User: The target is a bacterial leucine-rich repeat domain-containing protein, possibly just one domain of it, and the binder is a 122-residue nanobody. What site does it occupy?

Target sequence: MERNEAYREAEQKIEAARRSGAKELDLSVRRGGYKTPKLTALPESLGQFTQLQSLNLTNNQLTTLPEWLGQLTQLQSLNLSTN

Starting nanobody: QVQLVESGGGLVQAGGSLRLSCAASGRTFNIFSMGWFRQAPGKERDIVAAILWSSGSAYYADSVKGRFTISRDNAKNTVYLQMNSLKPEDTAVYYCNAKVFSGGGYDLYDSWGQGTQVTVSS

A model of the two together, with the target as the first chain:
Amino acid sequence: MERNEAYREAEQKIEAARRSGAKELDLSVRRGGYKTPKLTALPESLGQFTQLQSLNLTNNQLTTLPEWLGQLTQLQSLNLSTN
Amino acid sequence: QVQLVESGGGLVQAGGSLRLSCAASGRTFNIFSMGWFRQAPGKERDIVAAILWSSGSAYYADSVKGRFTISRDNAKNTVYLQMNSLKPEDTAVYYCNAKVFSGGGYDLYDSWGQGTQVTVSS
Repeated sequence: MERNEAYREAEQKIEAARRSGAKELDLSVRRGGYKTPKLTALPESLGQFTQLQSLNLTNNQLTTLPEWLGQLTQLQSLNLSTN
Repeated sequence: QVQLVESGGGLVQAGGSLRLSCAASGRTFNIFSMGWFRQAPGKERDIVAAILWSSGSAYYADSVKGRFTISRDNAKNTVYLQMNSLKPEDTAVYYCNAKVFSGGGYDLYDSWGQGTQVTVSS
């Protein structure tokens, strides 16, 4: 698994959101004109974010989902569009 | 809109085995995951195991790894929990859960079974 810039940015967002007690996390990539790195794998630290209720993964390059997503028992919204 | 029916609970001696089944019916085409939770008296409902419906990838709580196996039959929309090497600590009501996408959207809702009692005597 290759850890690119998008992966490292996602790790930072996850940690910040977890520390703040957030229940929503936006890891979507919104730009088409600038060559923005996209996720090909989810950081494992996301599995520890068990209070998470909303996860937006729009416009990334995720072809498979890790099994530990099953432990996100509070999840009420999951956007996988354009992956 | 998804109905879940559990079966397979009962009384068993420590070290024994049980197999739980949960059949989903109704609007089952948007299932994201199915799984098992358990609740002992005076405790919160905790995840035991879950399976991602599309891939079959399974997650287990640490307390049951190596003893419990979750599996699925996609054709029957049924999930199973094989529980081996049972301990008195496994005594609980076991609930089947499904996370299902609402039609057309990204919202997930939980559907729950009525629960089945598992009692492990020492």

Reply: The site runs from target L65 to N79, covering a short helix at E67 to Q71, a loop, and a strand at S77 to N79. The nanobody's CDR1 and CDR2 meet the helix and nearby leucines, its framework touches the loop, and CDR3 follows the loop onto the strand. Numbering is sequential along each chain, with no antibody scheme. Every structure and outcome here is computed, and nothing about binding has been measured.

User: Call the best design so far the incumbent, and make each variant from it. What does A50T in CDR2 do?

Reply: The calculation favors it, so it becomes the incumbent. Binder A50 packs against target G70, while the threonine only grazes that residue. Glycine leaves room for a slightly larger neighbor, but the contacts themselves don't explain the gain.

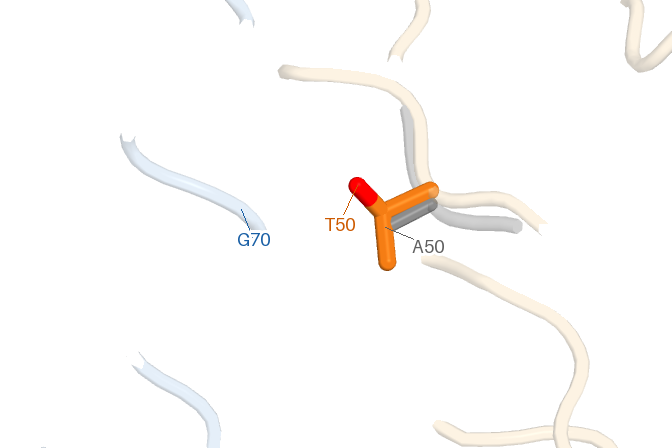
A50T beside target G70, with the old side chain gray, the new one orange and target residues blue. These views use one predicted model apiece and draw its polar contacts as dashes; the description keeps to bonds found in a majority of the models.

User: What about Y106I in CDR3?

Reply: The calculation is indifferent, and the incumbent stays. The tyrosine makes a backbone-to-backbone hydrogen bond with target L78, packs on N79 and hydrogen bonds to S81. Isoleucine keeps the first two, gives up the S81 bond and adds packing on L78. That may be an even trade, or the side chain may matter little.

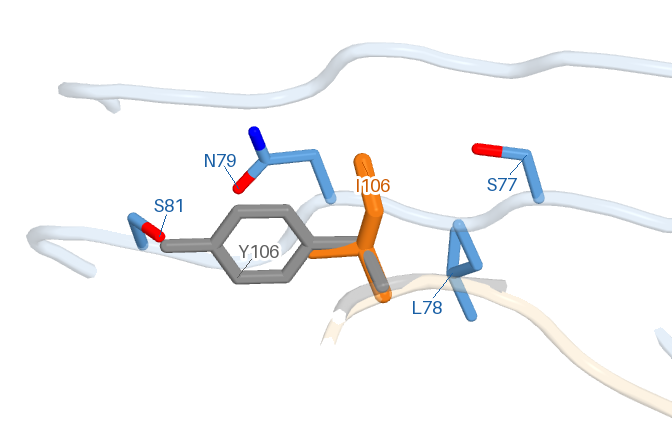
Y106I with target S77, L78, N79 and S81.

User: And L52I in CDR2?

Reply: This variant is disfavored. Binder L52 rests against target L65, whereas isoleucine only brushes L65, P66, E67 and L69. The two are equally hydrophobic, so shape is the likely cause: branching nearer the backbone seems to replace one snug contact with several glancing ones.

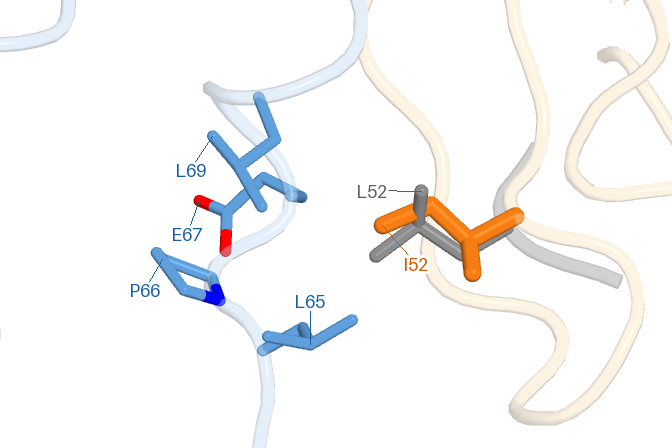
L52I with target L65, P66, E67 and L69.

User: How does D107N in CDR3 fare?

Reply: It comes out about level and is not kept. Aspartate and asparagine both just skim target Q76 and S77, which suggests that the negative charge does little here.

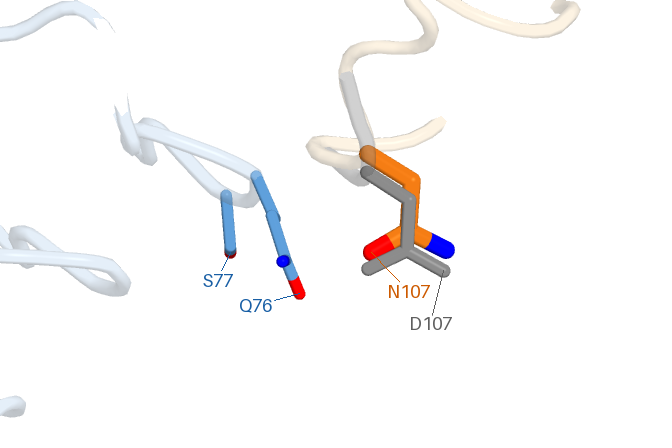
D107N with target Q76 and S77.

User: What happens with A58M in CDR2?

Reply: The calculation disfavors it. Methionine touches target E67 as faintly as alanine does, and the neighboring binder Y59 loses its packing on E67. The longer side chain seems to disturb an existing contact without supplying its own.

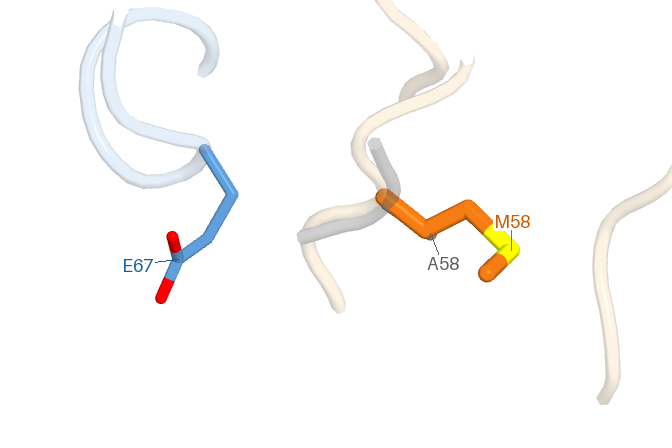
A58M beside target E67.

User: What does L108Y do in CDR3?

Reply: It is strongly disfavored. Binder L108 packs on target L75 and Q76, and its backbone hydrogen bonds to that of Q76. With tyrosine there is no reliable predicted pose, so no new contacts can be described. The ring may be too large to sit where the two backbones come so close.

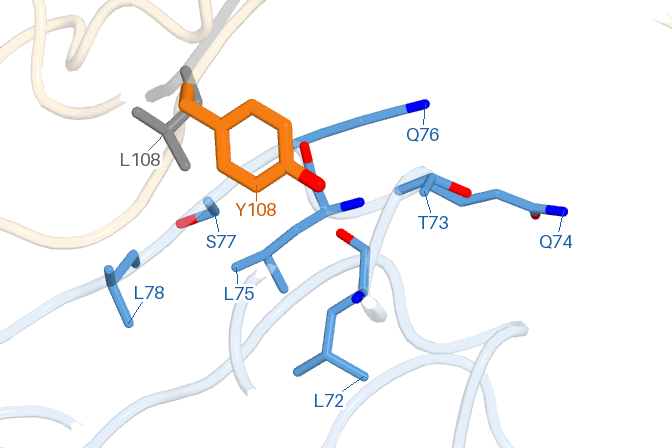
L108Y, laid onto the earlier design's pose, with target L72 through L78.

User: And L108D at the same position?

Reply: That is also heavily disfavored, again with no dependable pose. Aspartate would put a charge where leucine covers the nonpolar target L75. Taken with the tyrosine result, this suggests a need for both hydrophobic character and roughly leucine's size.

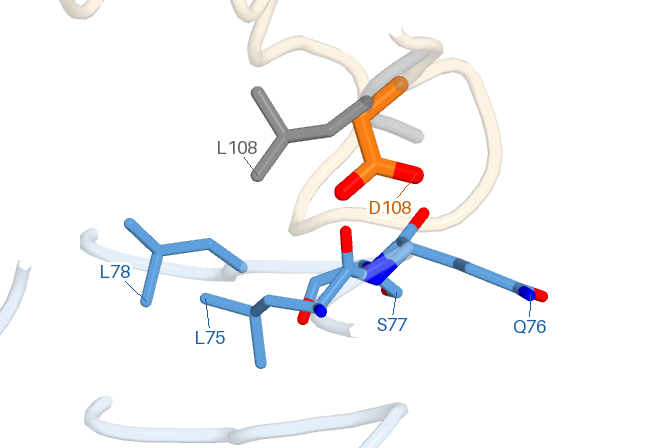
L108D, laid onto the earlier design's pose, with target L75, Q76, S77 and L78.

User: What about Y106N?

Reply: It is neither favored nor disfavored, so tyrosine stays. Asparagine loses the bond to target S81, packs on L78 and N79, and preserves the backbone bond to L78. Three quite different side chains fare alike, so the backbone pairing they share is probably what counts.

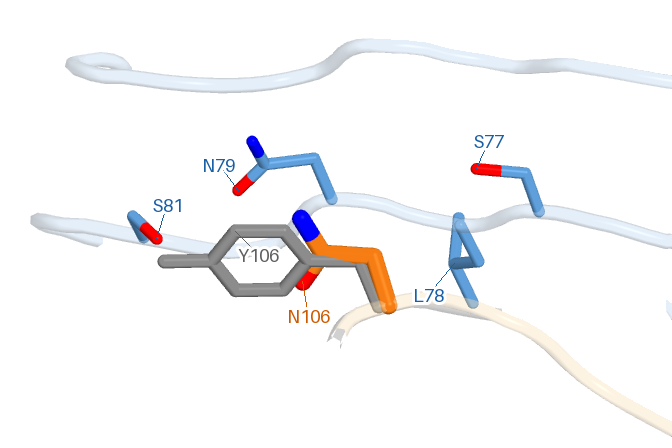
Y106N with target S77, L78, N79 and S81.

User: What if F29S and I31L in CDR1 are combined with Y106I?

Reply: The combination is favored, and all three mutations enter the incumbent. Binder positions 29 and 31 have no lasting target contact before or after. I106 retains the backbone bond to target L78 and packing on N79, without the S81 bond. Since Y106I alone is neutral, the CDR1 mutations may contribute, perhaps through loop shape, but the contacts don't explain the gain and no single mutation can be credited.

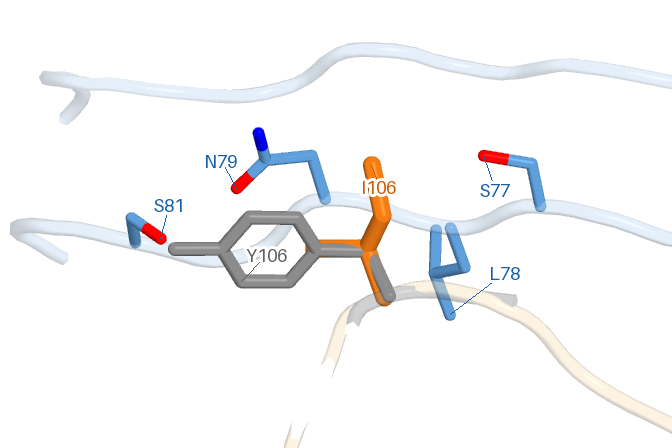
Y106I, one of this variant's mutations, with target S77, L78, N79 and S81.

User: How about S33I in CDR1?

Reply: The calculation favors this one, and it is carried forward. Serine makes no consistent target contact, while isoleucine lightly touches target L69 and G70. Elsewhere, binder T50 now packs on G70 and binder L52 on E67. The added nonpolar bulk may help seat CDR2 against the helix.

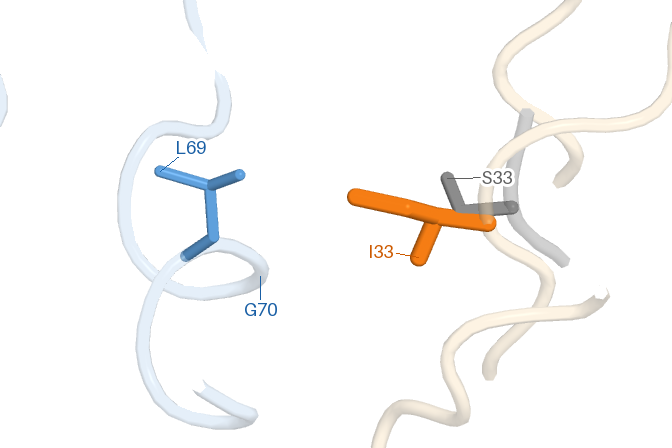
S33I with target L69 and G70.

User: What does K99S do in CDR3?

Reply: It is disfavored by a wide margin. Binder K99 packs on target T73 and hydrogen bonds to the backbone of T73 and L75, while the serine variant cannot be placed with confidence. Lysine's long chain ends in a charged amine well suited to exposed backbone carbonyls, and serine is probably too short to reach them.

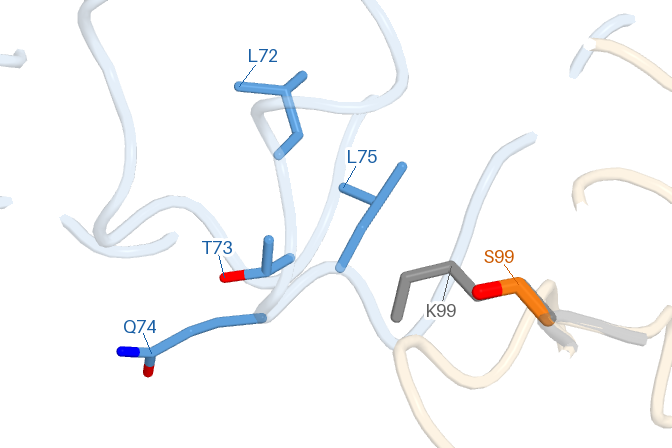
K99S, laid onto the earlier design's pose, with target L72, T73, Q74 and L75.

User: And F32E in CDR1?

Reply: The calculation goes against it. Binder F32 lies on target L65, L69 and L78, whereas glutamate makes only faint contact with L65 and L78. Those leucines form a hydrophobic patch, which plausibly suits an aromatic ring better than a carboxylate that prefers water.

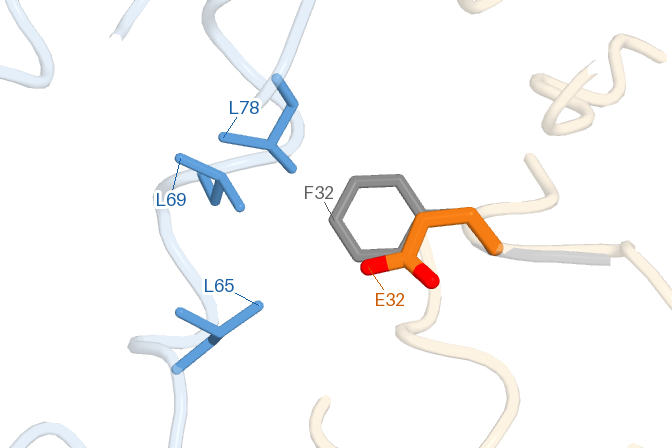
F32E with target L65, L69 and L78.

User: What comes of Y59W in CDR2?

Reply: There is no clear preference, and the incumbent keeps tyrosine. Both rings pack on target E67, W68 and Q71. Tryptophan loses the hydrogen bond to Q71, while binder I33 gains packing on G70. Either that bond is dispensable or the new packing offsets it.

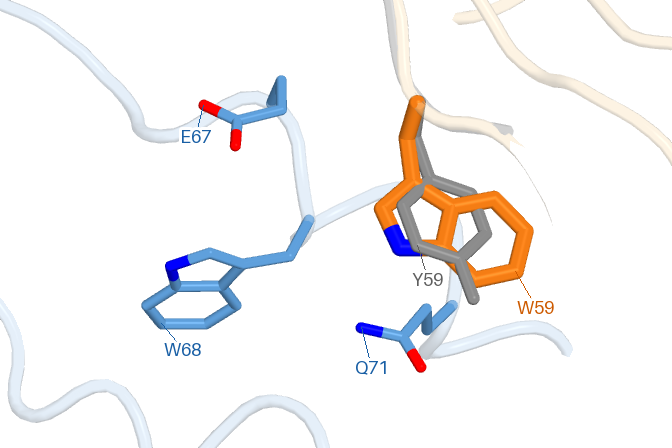
Y59W with target E67, W68 and Q71.

User: How does K99L fare?

Reply: The calculation disfavors it sharply. Leucine merely grazes target L75, losing the packing on T73 and both of lysine's hydrogen bonds to the loop backbone. Serine is polar but short, and leucine is longer but has no side-chain donor, so the position appears to need reach and a donor together.

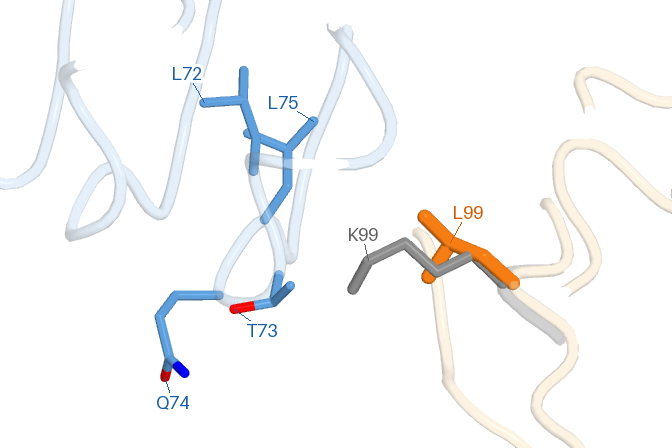
K99L with target L72, T73, Q74 and L75.

User: What about T50R?

Reply: It is disfavored. Arginine packs on target G70 as threonine does and adds a hydrogen bond to its backbone. However, binder L52 no longer packs on E67, nor binder K99 on T73. Accommodating so long a side chain seems to cost more than the new bond returns.

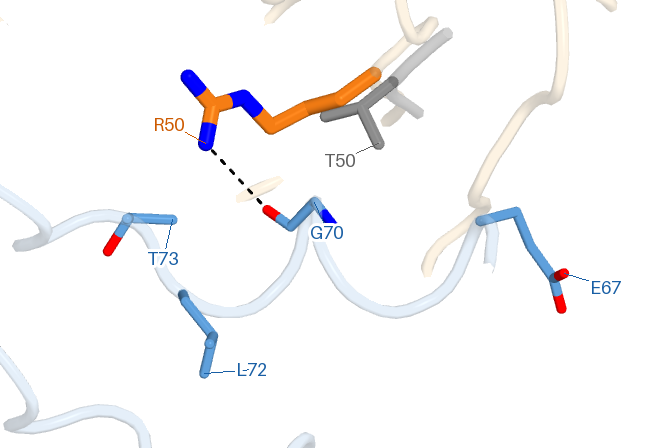
T50R with target E67, G70, L72 and T73.

User: And I33K?

Reply: This mutation is strongly disfavored. Isoleucine's light contact with target L69 and G70 gives way to a prediction with no trustworthy pose. A possible reason is that lysine brings a long, charged side chain into a close, largely nonpolar space.

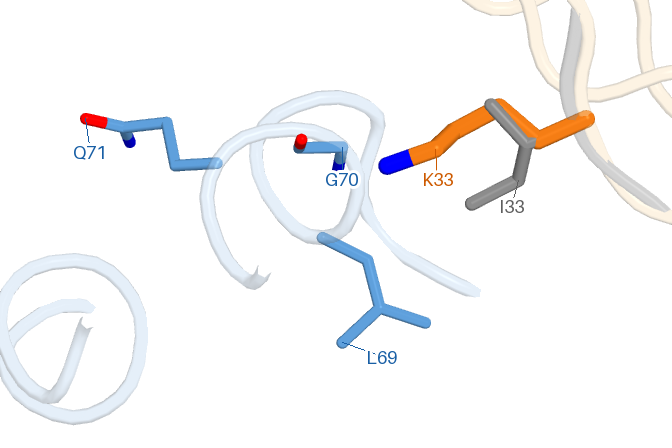
I33K, laid onto the earlier design's pose, with target L69, G70 and Q71.

User: What does T50N do?

Reply: The calculation comes down heavily against it. Asparagine swaps threonine's packing on target G70 for a hydrogen bond to its backbone, and binder L52 loses its packing on E67. Both arginine and asparagine gain that bond yet fare worse, so a compact fit probably matters more. Asparagine's loss of G70 packing may be why it falls further.

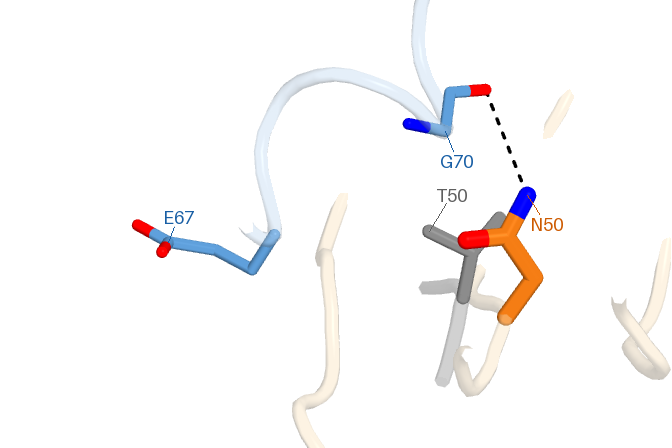
T50N with target E67 and G70.

User: Which design is best overall?

Reply: It is the incumbent carrying F29S, I31L, S33I, A50T and Y106I. The calculation strongly favors it over the start, though its predicted interface is only moderately confident.

Final nanobody: QVQLVESGGGLVQAGGSLRLSCAASGRTSNLFIMGWFRQAPGKERDIVATILWSSGSAYYADSVKGRFTISRDNAKNTVYLQMNSLKPEDTAVYYCNAKVFSGGGIDLYDSWGQGTQVTVSS

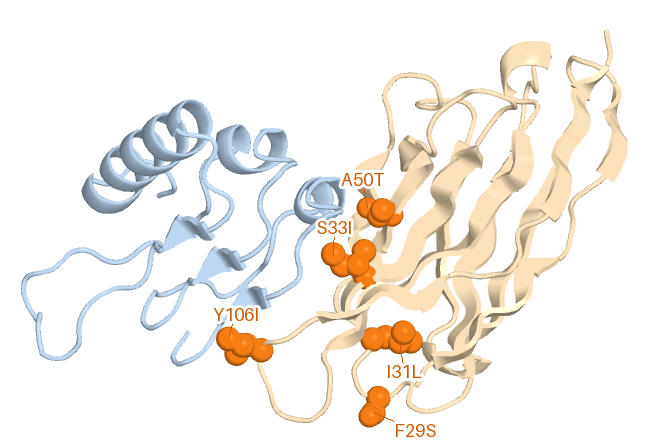
The whole final complex, with the target pale blue, the binder pale orange and side chains that differ from the start as orange spheres.

User: So what does this target want from a binder?

Reply: Along the target's loop and strand, the predictions favor a long hydrogen-bond donor, binder K99, reaching the backbone of target T73 and L75, and a medium-sized hydrophobic residue, binder L108, against target L75 and Q76. Every replacement tried at these two positions is strongly disfavored. Binder 106 pairs its backbone with target L78 and accepts varied side chains, and binder 107 tolerates losing its charge.

Around the helix, they favor nonpolar packing: binder F32 on target L65, L69 and L78, leucine at binder 52 on target L65 and E67, and isoleucine at binder 33 and threonine at binder 50 near target G70. Either tyrosine or tryptophan at binder 59 covers target E67, W68 and Q71. Binder F37, S57 and F101 also pack on the target, but their preferences are untested.

The predictions argue against glutamate at binder 32, lysine at 33, isoleucine at 52, methionine at 58, serine or leucine at 99, and a charge or large ring at 108. At 50, they disfavor gaining a hydrogen bond at the expense of the surrounding packing.